Nanobody variants against a putative transcriptional regulator

The binder, a nanobody, covers a strand near the N terminus of its target, along with neighbouring loops and a helical surface. The target is a putative transcriptional regulator from Enterobacteriaceae.

Target sequence: MTIYLINSTHTYNDKTNELKNIKTGKMIKIAAMRIKCLEYMLNHAQQEIIYKKQLTNELWGERSQFISDANLTQILYLLRRDLKGFGLSQFFPRCLELVLK

Starting binder: EVQLLESGGGEVQPGGSLRLSCAASGFAVSTSILSWYRQAPGKQREWVSTIFESGSTVYAESVKGRFTISRDNAKNTLYLQMSSLRAEDTAVYYCATLRLRIGFVPIQTGAEYWGQGTLVTVKP

In silico complex, binder last:
């Protein structure tokens, strides 16, 4: 079990799939694939461009060759929806624009 | 200057109790994320417990239900109340602060500023 501190405002428990706002105590369960996507985007936020192929390779590995642009768009949409109201969504719009190139 | 000074270690019989203290200076414990770690001889340092700015707490499975992390904001001091001590709890105990970072930081390995440590020995 590993507990991650996200931007010093949230925690993620990778055994229970729980994302928690530290100040409010509010918690949601969030799918591991969406958390993996968030981690990738935060770790590469300094890059000018995040390419779709790089992101899909990270998320799906060898199966990325079978992943459509629509599949990727769906996971990004679901991630943004999950993070809405949790104080993390403002980072997501910038990363989404970089990914679409 | 950030400083952390642990105290309260010593020898104790199995099943006994100790309270460790960590006096902080150069920052306020009330606005910080603070942790206890321990290192047994010949082993890697392991995370014990964290208290967040909000007062929320988390514990390693090995100490859950036996150890309690707390703080006194007026004394600027972090505590670890240890009970039901076992031989495997023998270690040097360190308090530490976590560095604020963008992205994911595992709290088990994310500490930046460390104290000198205090030795806890649980007799066999």
């Amino acid at each position: 079990m590993t507990i991650y501190l996200i931007n010093s405002t949230h925690t993620y428990n990778d055994k229970t799939n729980e994302l928690k706002n530290i100040k409010t105590g509010k918690m949601i369960k969030i799918a591991a694939m969406r958390i993996k996507c968030l981690e990738y985007m935060l770790n590469h936020a300094q890059q000018e461009i995040i390419y779709k192929k790089q992101l899909t390779n990270e998320l799906w590995g060898e199966r990325s060759q079978f992943i459509s642009d629509a599949n990727l768009t769906q996971i990004l949409y679901l991630l943004r929806r999950d993070l809405k109201g949790f104080g993390l969504s403002q980072f997501f719009p910038r990363c989404l624009e970089l990914v679409l190139k | 200057e950030v400083q952390l000074l642990e105290s309260g270690g010593g020898e104790v019989q199995p099943g006994g109790s100790l309270r460790l203290s960590c006096a902080a200076s150069g920052f306020a414990v009330s606005t910080s994320i603070l942790s206890w770690y321990r290192q047994a001889p010949g082993k890697q340092r392991e995370w014990v417990s964290t208290i967040f700015e909000s007062g929320s707490t988390v514990y390693a499975e090995s100490v859950k239900g036996r150890f309690t992390i707390s703080r006194d904001n007026a004394k600027n001091t972090l505590y670890l109340q240890m009970s039901s001590l076992r031989a495997e709890d023998t270690a040097v105990y360190y308090c530490a602060t976590l560095r604020l970072r963008i992205g994911f930081v595992p709290i088990q390995t994310g500490a930046e500023y460390w104290g000198q440590g205090t030795l806890v020995t649980v007799k066999p």

Residues are numbered sequentially along each chain, without an antibody numbering scheme. The binder's CDR3 loop runs beside the strand, with Gly103, Val105 and Ile107 making backbone hydrogen bonds to target Asn7, Leu5 and Ile3, respectively. CDR2 lies against target Leu5, Thr11 and Ile22.

All structures and binding outcomes here are computed, and none has been checked by experiment. Each variant is built from and compared with the reference, the best design so far, beginning with the starting binder.

1. Is the CDR3 pair R101Q and P106W harmful or helpful? Prediction: harmful, apparently. In the reference, Arg101 only grazes target Asn7 and Ser8, while Pro106 rests on target Tyr4. The variant cannot be placed reliably on the target. Tryptophan may be too bulky beside Tyr4, but either substitution could be responsible, and neither is kept.

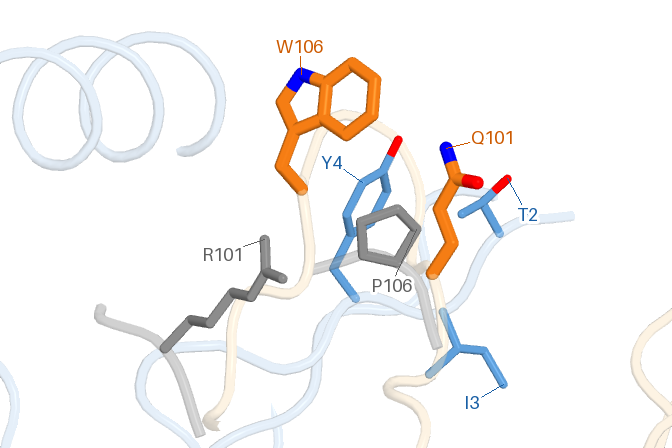
P106W and R101Q, laid onto the reference pose near target Thr2, Ile3 and Tyr4, with old side chains gray, new ones orange and target residues blue. Only one of the repeated predictions is pictured each time, with dashes for its possible hydrogen bonds; the text goes by what most predictions agree on, which may be fewer bonds.

2. What happens to binding when the binder carries F104Y in CDR3? Prediction: it probably deteriorates. Phe104 sits in a largely hydrophobic pocket formed by target Tyr4, Ile6, Tyr12, Ile35, Leu38, Glu39 and Leu42. The tyrosine variant has no dependable pose. Its added hydroxyl may be costly to bury without a hydrogen-bond partner, and the reference keeps Phe104.

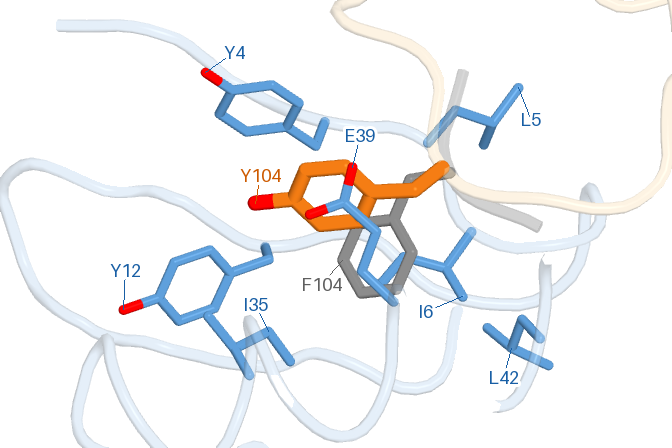
F104Y among target Tyr4, Ile6, Tyr12, Ile35, Glu39 and Leu42.

3. How does the variant with L98D and V105L, both in CDR3, stack up against the reference? Prediction: behind it. Leu98 makes only glancing contact with target Leu5, whose backbone pairs with Val105. No convincing complex emerges for the variant. A charge near a hydrophobic residue could hurt, as could losing valine's preference for an extended backbone. The effects cannot be separated, and both substitutions are dropped.

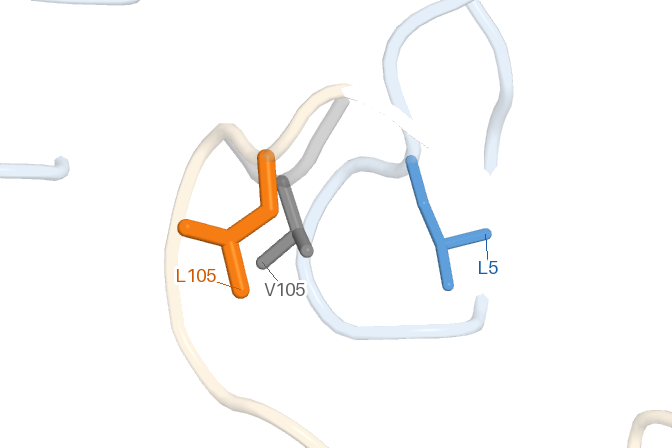
V105L beside target Leu5.

4. Does G103K in CDR3 cost us anything in binding? Prediction: yes, binding weakens. Gly103 hydrogen-bonds through its backbone to target Asn7, and with lysine there the binder's placement becomes uncertain. Glycine allows close approaches and backbone angles that other residues resist, so a long, charged side chain may not fit. The reference stands.

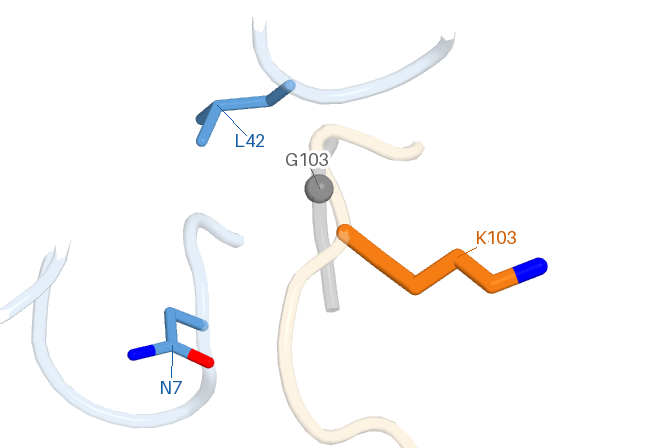
G103K near target Asn7 and Leu42.

5. Is F104W harmful or helpful? Prediction: neither, apparently. Tryptophan touches the same target pocket residues as phenylalanine. Since a larger ring is accommodated, tyrosine's setback seems more likely to come from its hydroxyl than from size alone. The extra bulk brings no clear gain, so Phe104 stays.

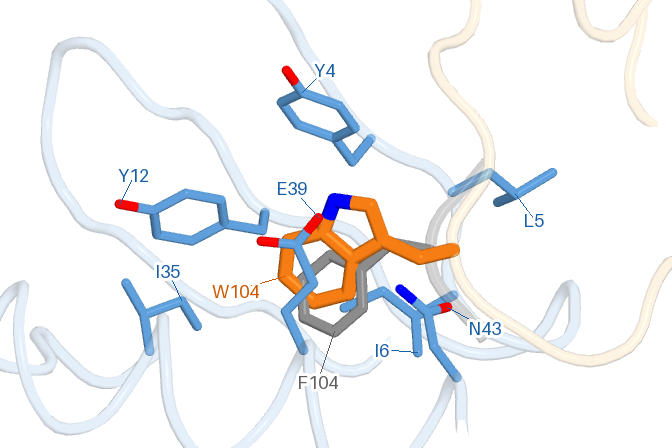
F104W among target Tyr4, Ile6, Tyr12, Ile35 and Glu39.

6. What happens to binding with G103S? Prediction: it probably deteriorates. Where glycine pairs with target Asn7, serine leaves the binder without a trustworthy pose. Serine is small and neutral, which suggests that the difficulty at this position goes beyond lysine's length or charge. Gly103 is retained.

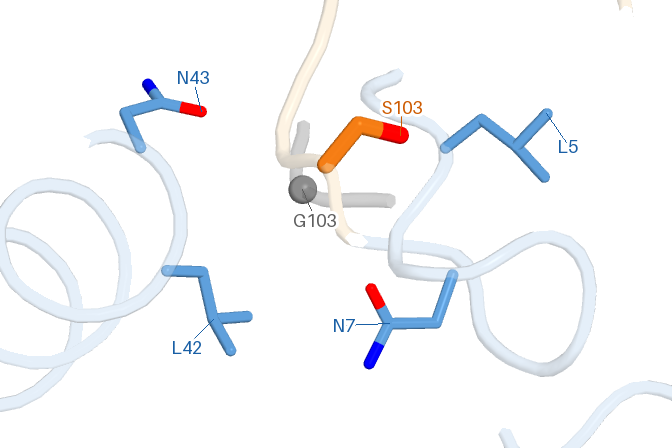
G103S near target Leu5, Asn7, Leu42 and Asn43.

7. How does the G103M variant compare with the reference? Prediction: it falls behind. Methionine is flexible and hydrophobic, which might suit nearby target Leu42, yet the arrangement that holds Gly103 against target Asn7 is no longer reliably found. Changing the side chain's polarity does not seem to help, and the variant is set aside.

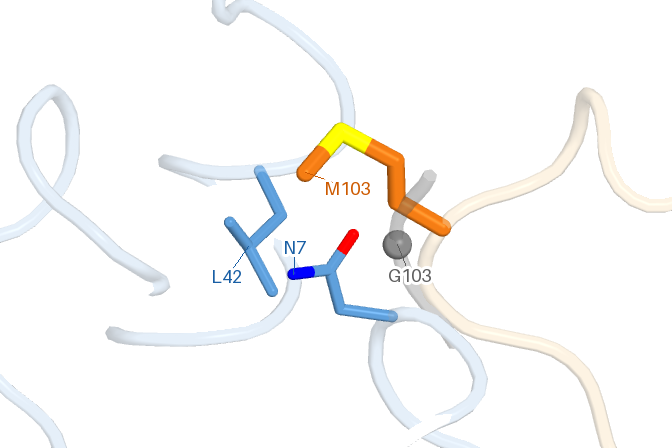
G103M near target Asn7 and Leu42.

8. Does P106T cost us anything in binding? Prediction: yes, some binding is lost. Proline lies against the ring of target Tyr4, whereas the threonine variant has no well-defined placement. Threonine is generally comfortable in strands, and the contacts do not explain why it fares worse here. The reference is unchanged.

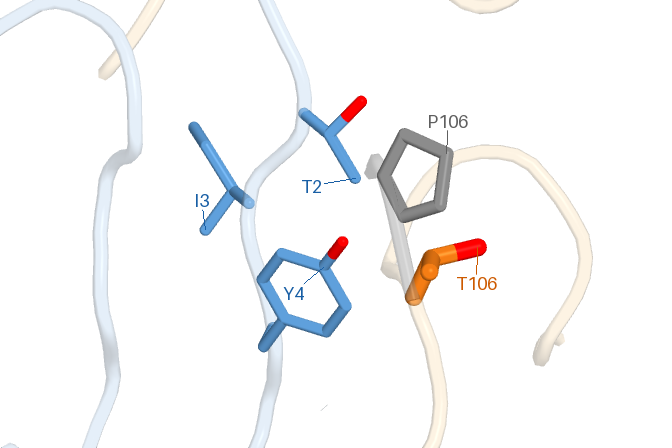
P106T beside target Thr2, Ile3 and Tyr4.

9. Is G103N harmful or helpful? Prediction: harmful, apparently. Asparagine can often adopt backbone angles typical of glycine, but here it yields no credible pose to replace glycine's pairing with target Asn7. With lysine, serine and methionine also behind, the likely requirement is the absence of a side chain. Gly103 stays.

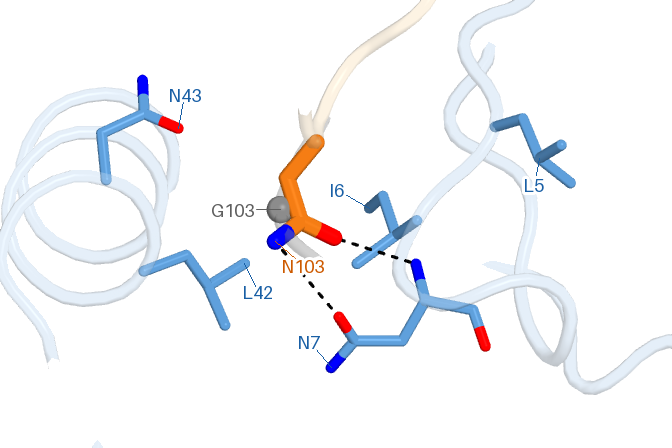
G103N near target Leu5, Ile6, Asn7, Leu42 and Asn43.

10. What happens to binding when CDR2 carries F52V? Prediction: it probably improves. Phe52 contacts target Leu5, Thr11 and Ile22, while the smaller valine meets Leu5 and Ser8. Binder Ile33 now touches target Ser8, Glu53 hydrogen-bonds to it, and Ser56 reaches target Ile22, although binder Leu100 loses its contact with Ser8. Removing the ring plausibly lets the neighbouring residues settle closer. This variant becomes the reference.

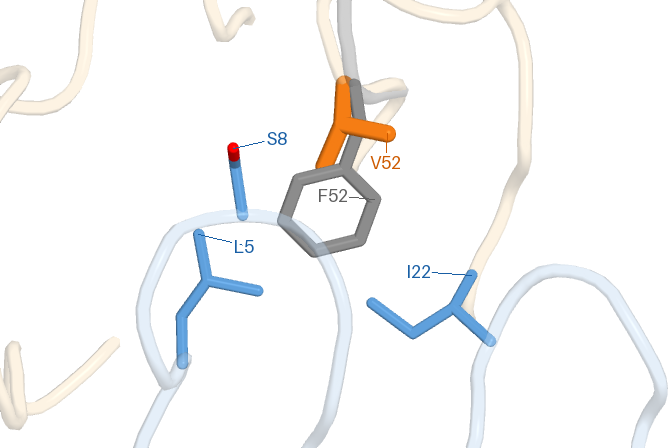
F52V, with the old binder laid onto the new pose, near target Leu5, Ser8 and Ile22.

11. How does the variant combining V105L and P106W stack up? Prediction: far behind the reference. Val105 pairs with the backbone of target Leu5 and Pro106 leans on target Tyr4, but the variant finds no reliable position. Enlarging adjacent residues may disrupt the strand pairing. Each substitution has appeared in another unfavorable pair, but never alone, so the blame remains unassigned. Neither is kept.

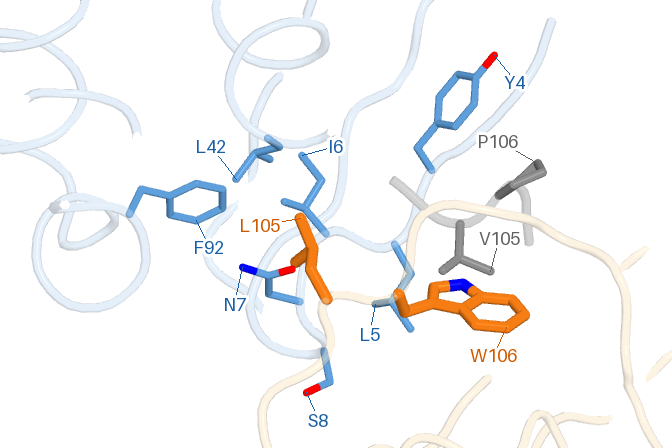
V105L and P106W, laid onto the reference pose, near target Tyr4 through Ser8, Leu42 and Phe92.

12. Does F104I cost us anything in binding? Prediction: no cost; binding holds. Isoleucine keeps contact with target Tyr4, Ile6, Leu38, Glu39 and Leu42 but gives up Tyr12 and Ile35. The pocket appears to need a hydrophobic occupant more than an aromatic one. With no clear gain, Phe104 remains.

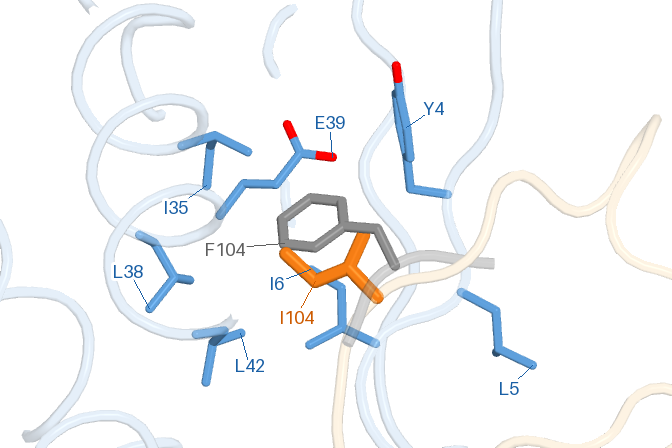
F104I among target Tyr4, Ile6, Ile35, Leu38, Glu39 and Leu42.

13. Is I33V in CDR1 harmful or helpful? Prediction: neither, apparently. Ile33 rests against target Leu5 and Ser8, and valine, a carbon shorter, only brushes them. Close packing from this position therefore seems to contribute little. The reference keeps isoleucine.

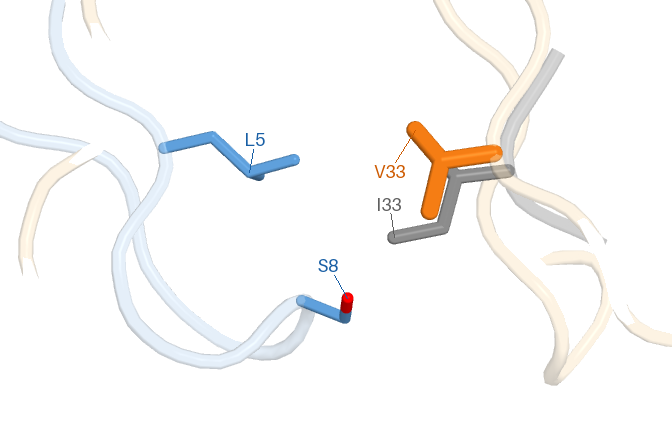
I33V beside target Leu5 and Ser8.

14. What happens to binding when F104I is joined by V105I? Prediction: it probably stays level. Ile104 again occupies the pocket without reaching target Tyr12 or Ile35, and Ile105 preserves the backbone bond to target Leu5. Binder Gln108 gains contact with target Ile3, while Ile33 loses target Ser8. Isoleucine branches next to the backbone as valine does, which may explain its tolerance at 105. Neither substitution is carried forward.

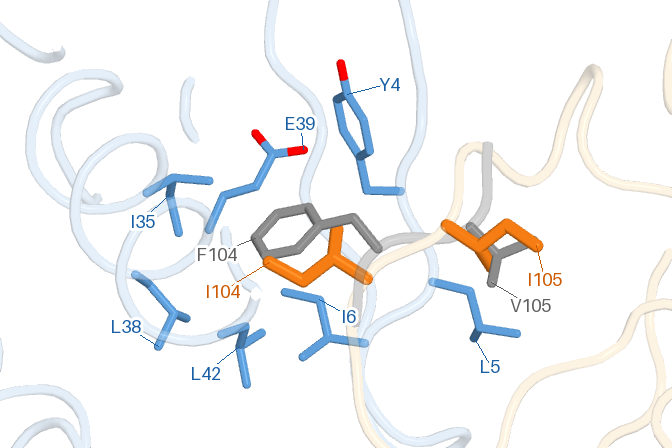
F104I and V105I near target Tyr4, Leu5, Ile6, Leu38 and Leu42.

15. How does the CDR3 variant I107M compare with the reference? Prediction: roughly level. Methionine retains the backbone bond to target Ile3 and the contact with Leu5, and adds packing against Ile3. Meanwhile, binder Gln108 loses a hydrogen bond to the backbone of Ile3. The gain and loss may offset each other, and the reference stands.

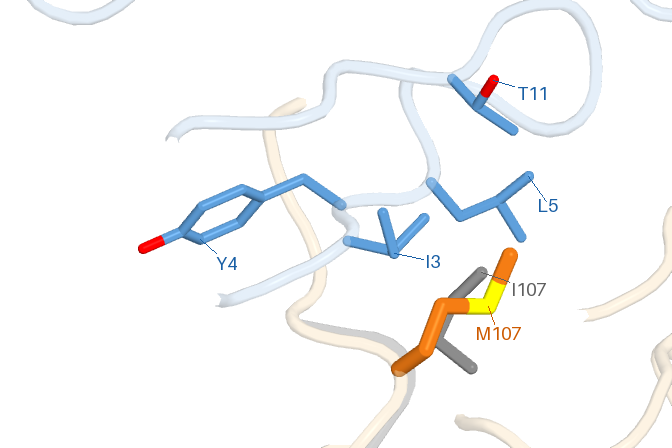
I107M near target Ile3, Tyr4, Leu5 and Thr11.

16. Do S56F in CDR2 and I107L together cost us anything? Prediction: no, they gain binding. Ser56 touches target Ile22, while phenylalanine covers both Ile22 and Lys23. Leu107 keeps the backbone bond to target Ile3 and extends its packing from Leu5 to Ile3. Both could bury more nonpolar surface, so neither gets sole credit. The pair enters the reference alongside F52V.

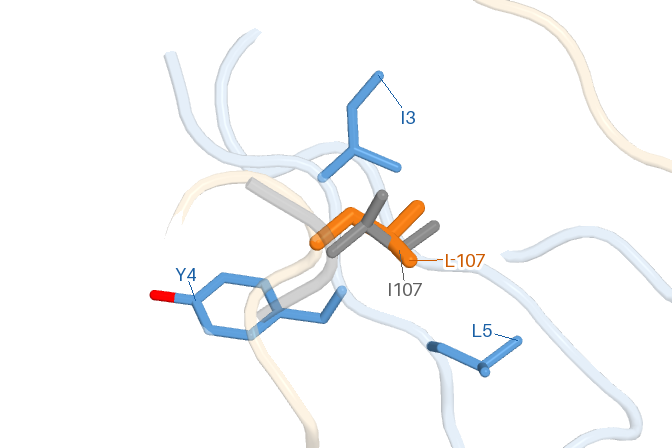
I107L beside target Ile3, Tyr4 and Leu5.

17. Is P106N harmful or helpful? Prediction: helpful, apparently. Asparagine lies on target Tyr4 as proline does, but contacts shift elsewhere in CDR3. Leu100 gains target Leu5 and Asn7, and the Arg101 backbone hydrogen-bonds to target Gln46. Gly103 loses a hydrogen bond to Asn7 while keeping their backbone pairing, and Phe104 leaves target Ile35 and Glu39. The benefit may come from this reseating of the loop. Because threonine fares worse in an earlier reference, simply removing proline is an unlikely explanation. Asn106 joins the reference.

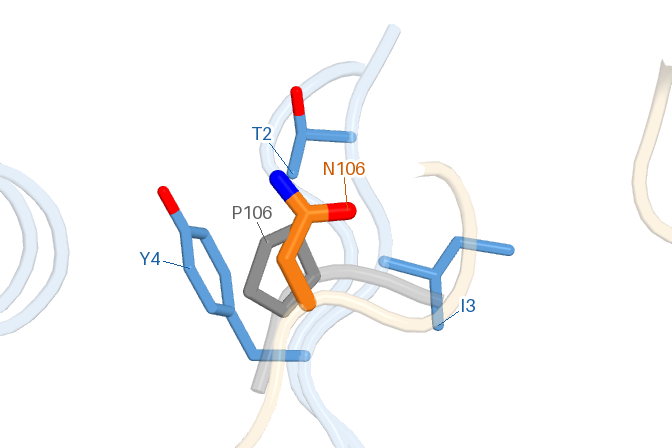
P106N, with the old binder laid onto the new pose, beside target Thr2, Ile3 and Tyr4.

18. What happens to binding when CDR3 carries L100Y? Prediction: it probably deteriorates sharply. Leu100 touches target Leu5 and Asn7. Tyrosine keeps these, adds Ile6 and Ser8, and hydrogen-bonds to Ser8. However, the backbones of binder Arg101 and Phe104 lose their hydrogen bonds to target Gln46. The larger residue may draw the loop away from the helix, a cost its richer local contacts do not seem to repay. Leu100 stays.

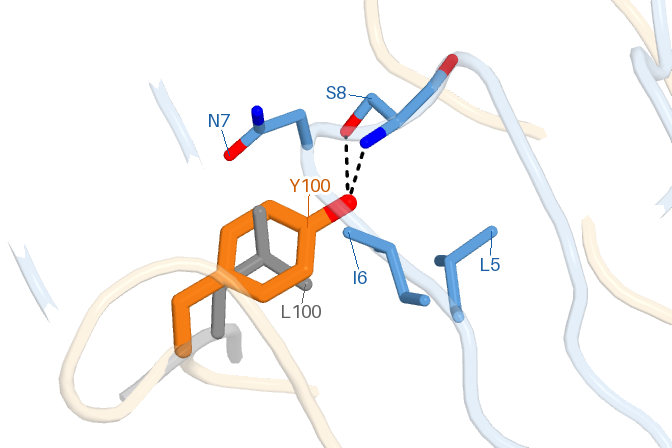
L100Y near target Leu5, Ile6, Asn7 and Ser8.

The best design overall is variant 17, carrying F52V, S56F, P106N and I107L. Its interface is modelled with confidence, and it is predicted to bind far better than the start.

Final binder: EVQLLESGGGEVQPGGSLRLSCAASGFAVSTSILSWYRQAPGKQREWVSTIVESGFTVYAESVKGRFTISRDNAKNTLYLQMSSLRAEDTAVYYCATLRLRIGFVNLQTGAEYWGQGTLVTVKP

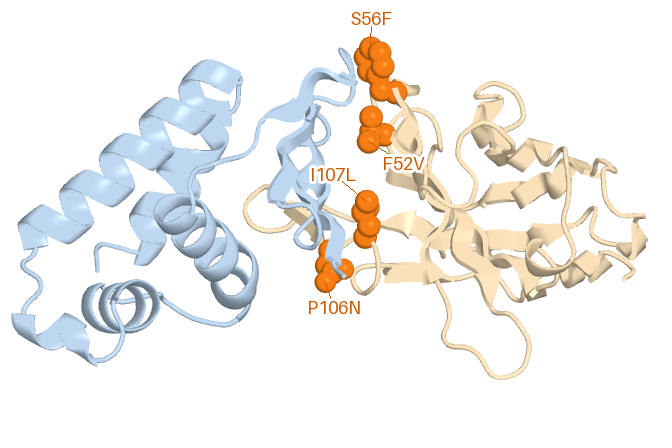
The final complex, with the target pale blue, the binder pale orange and the side chains that differ from the start as orange spheres.

Against this target, the predictions favor a CDR3 whose backbone pairs with target Ile3, Leu5 and Asn7 and also reaches Gln46. On the binder, that means glycine at 103, a hydrophobic Phe, Trp or Ile at 104, and Val or Ile at 105. Asparagine suits 106 in the final setting, and a nonpolar side chain such as leucine suits 107. In CDR2, the predictions favor a compact valine at 52 and, at least together with Leu107, phenylalanine at 56 over target Ile22 and Lys23. They argue against replacing Gly103, against tyrosine at 100 or 104, against threonine at 106, and against the tested pairs containing V105L or P106W.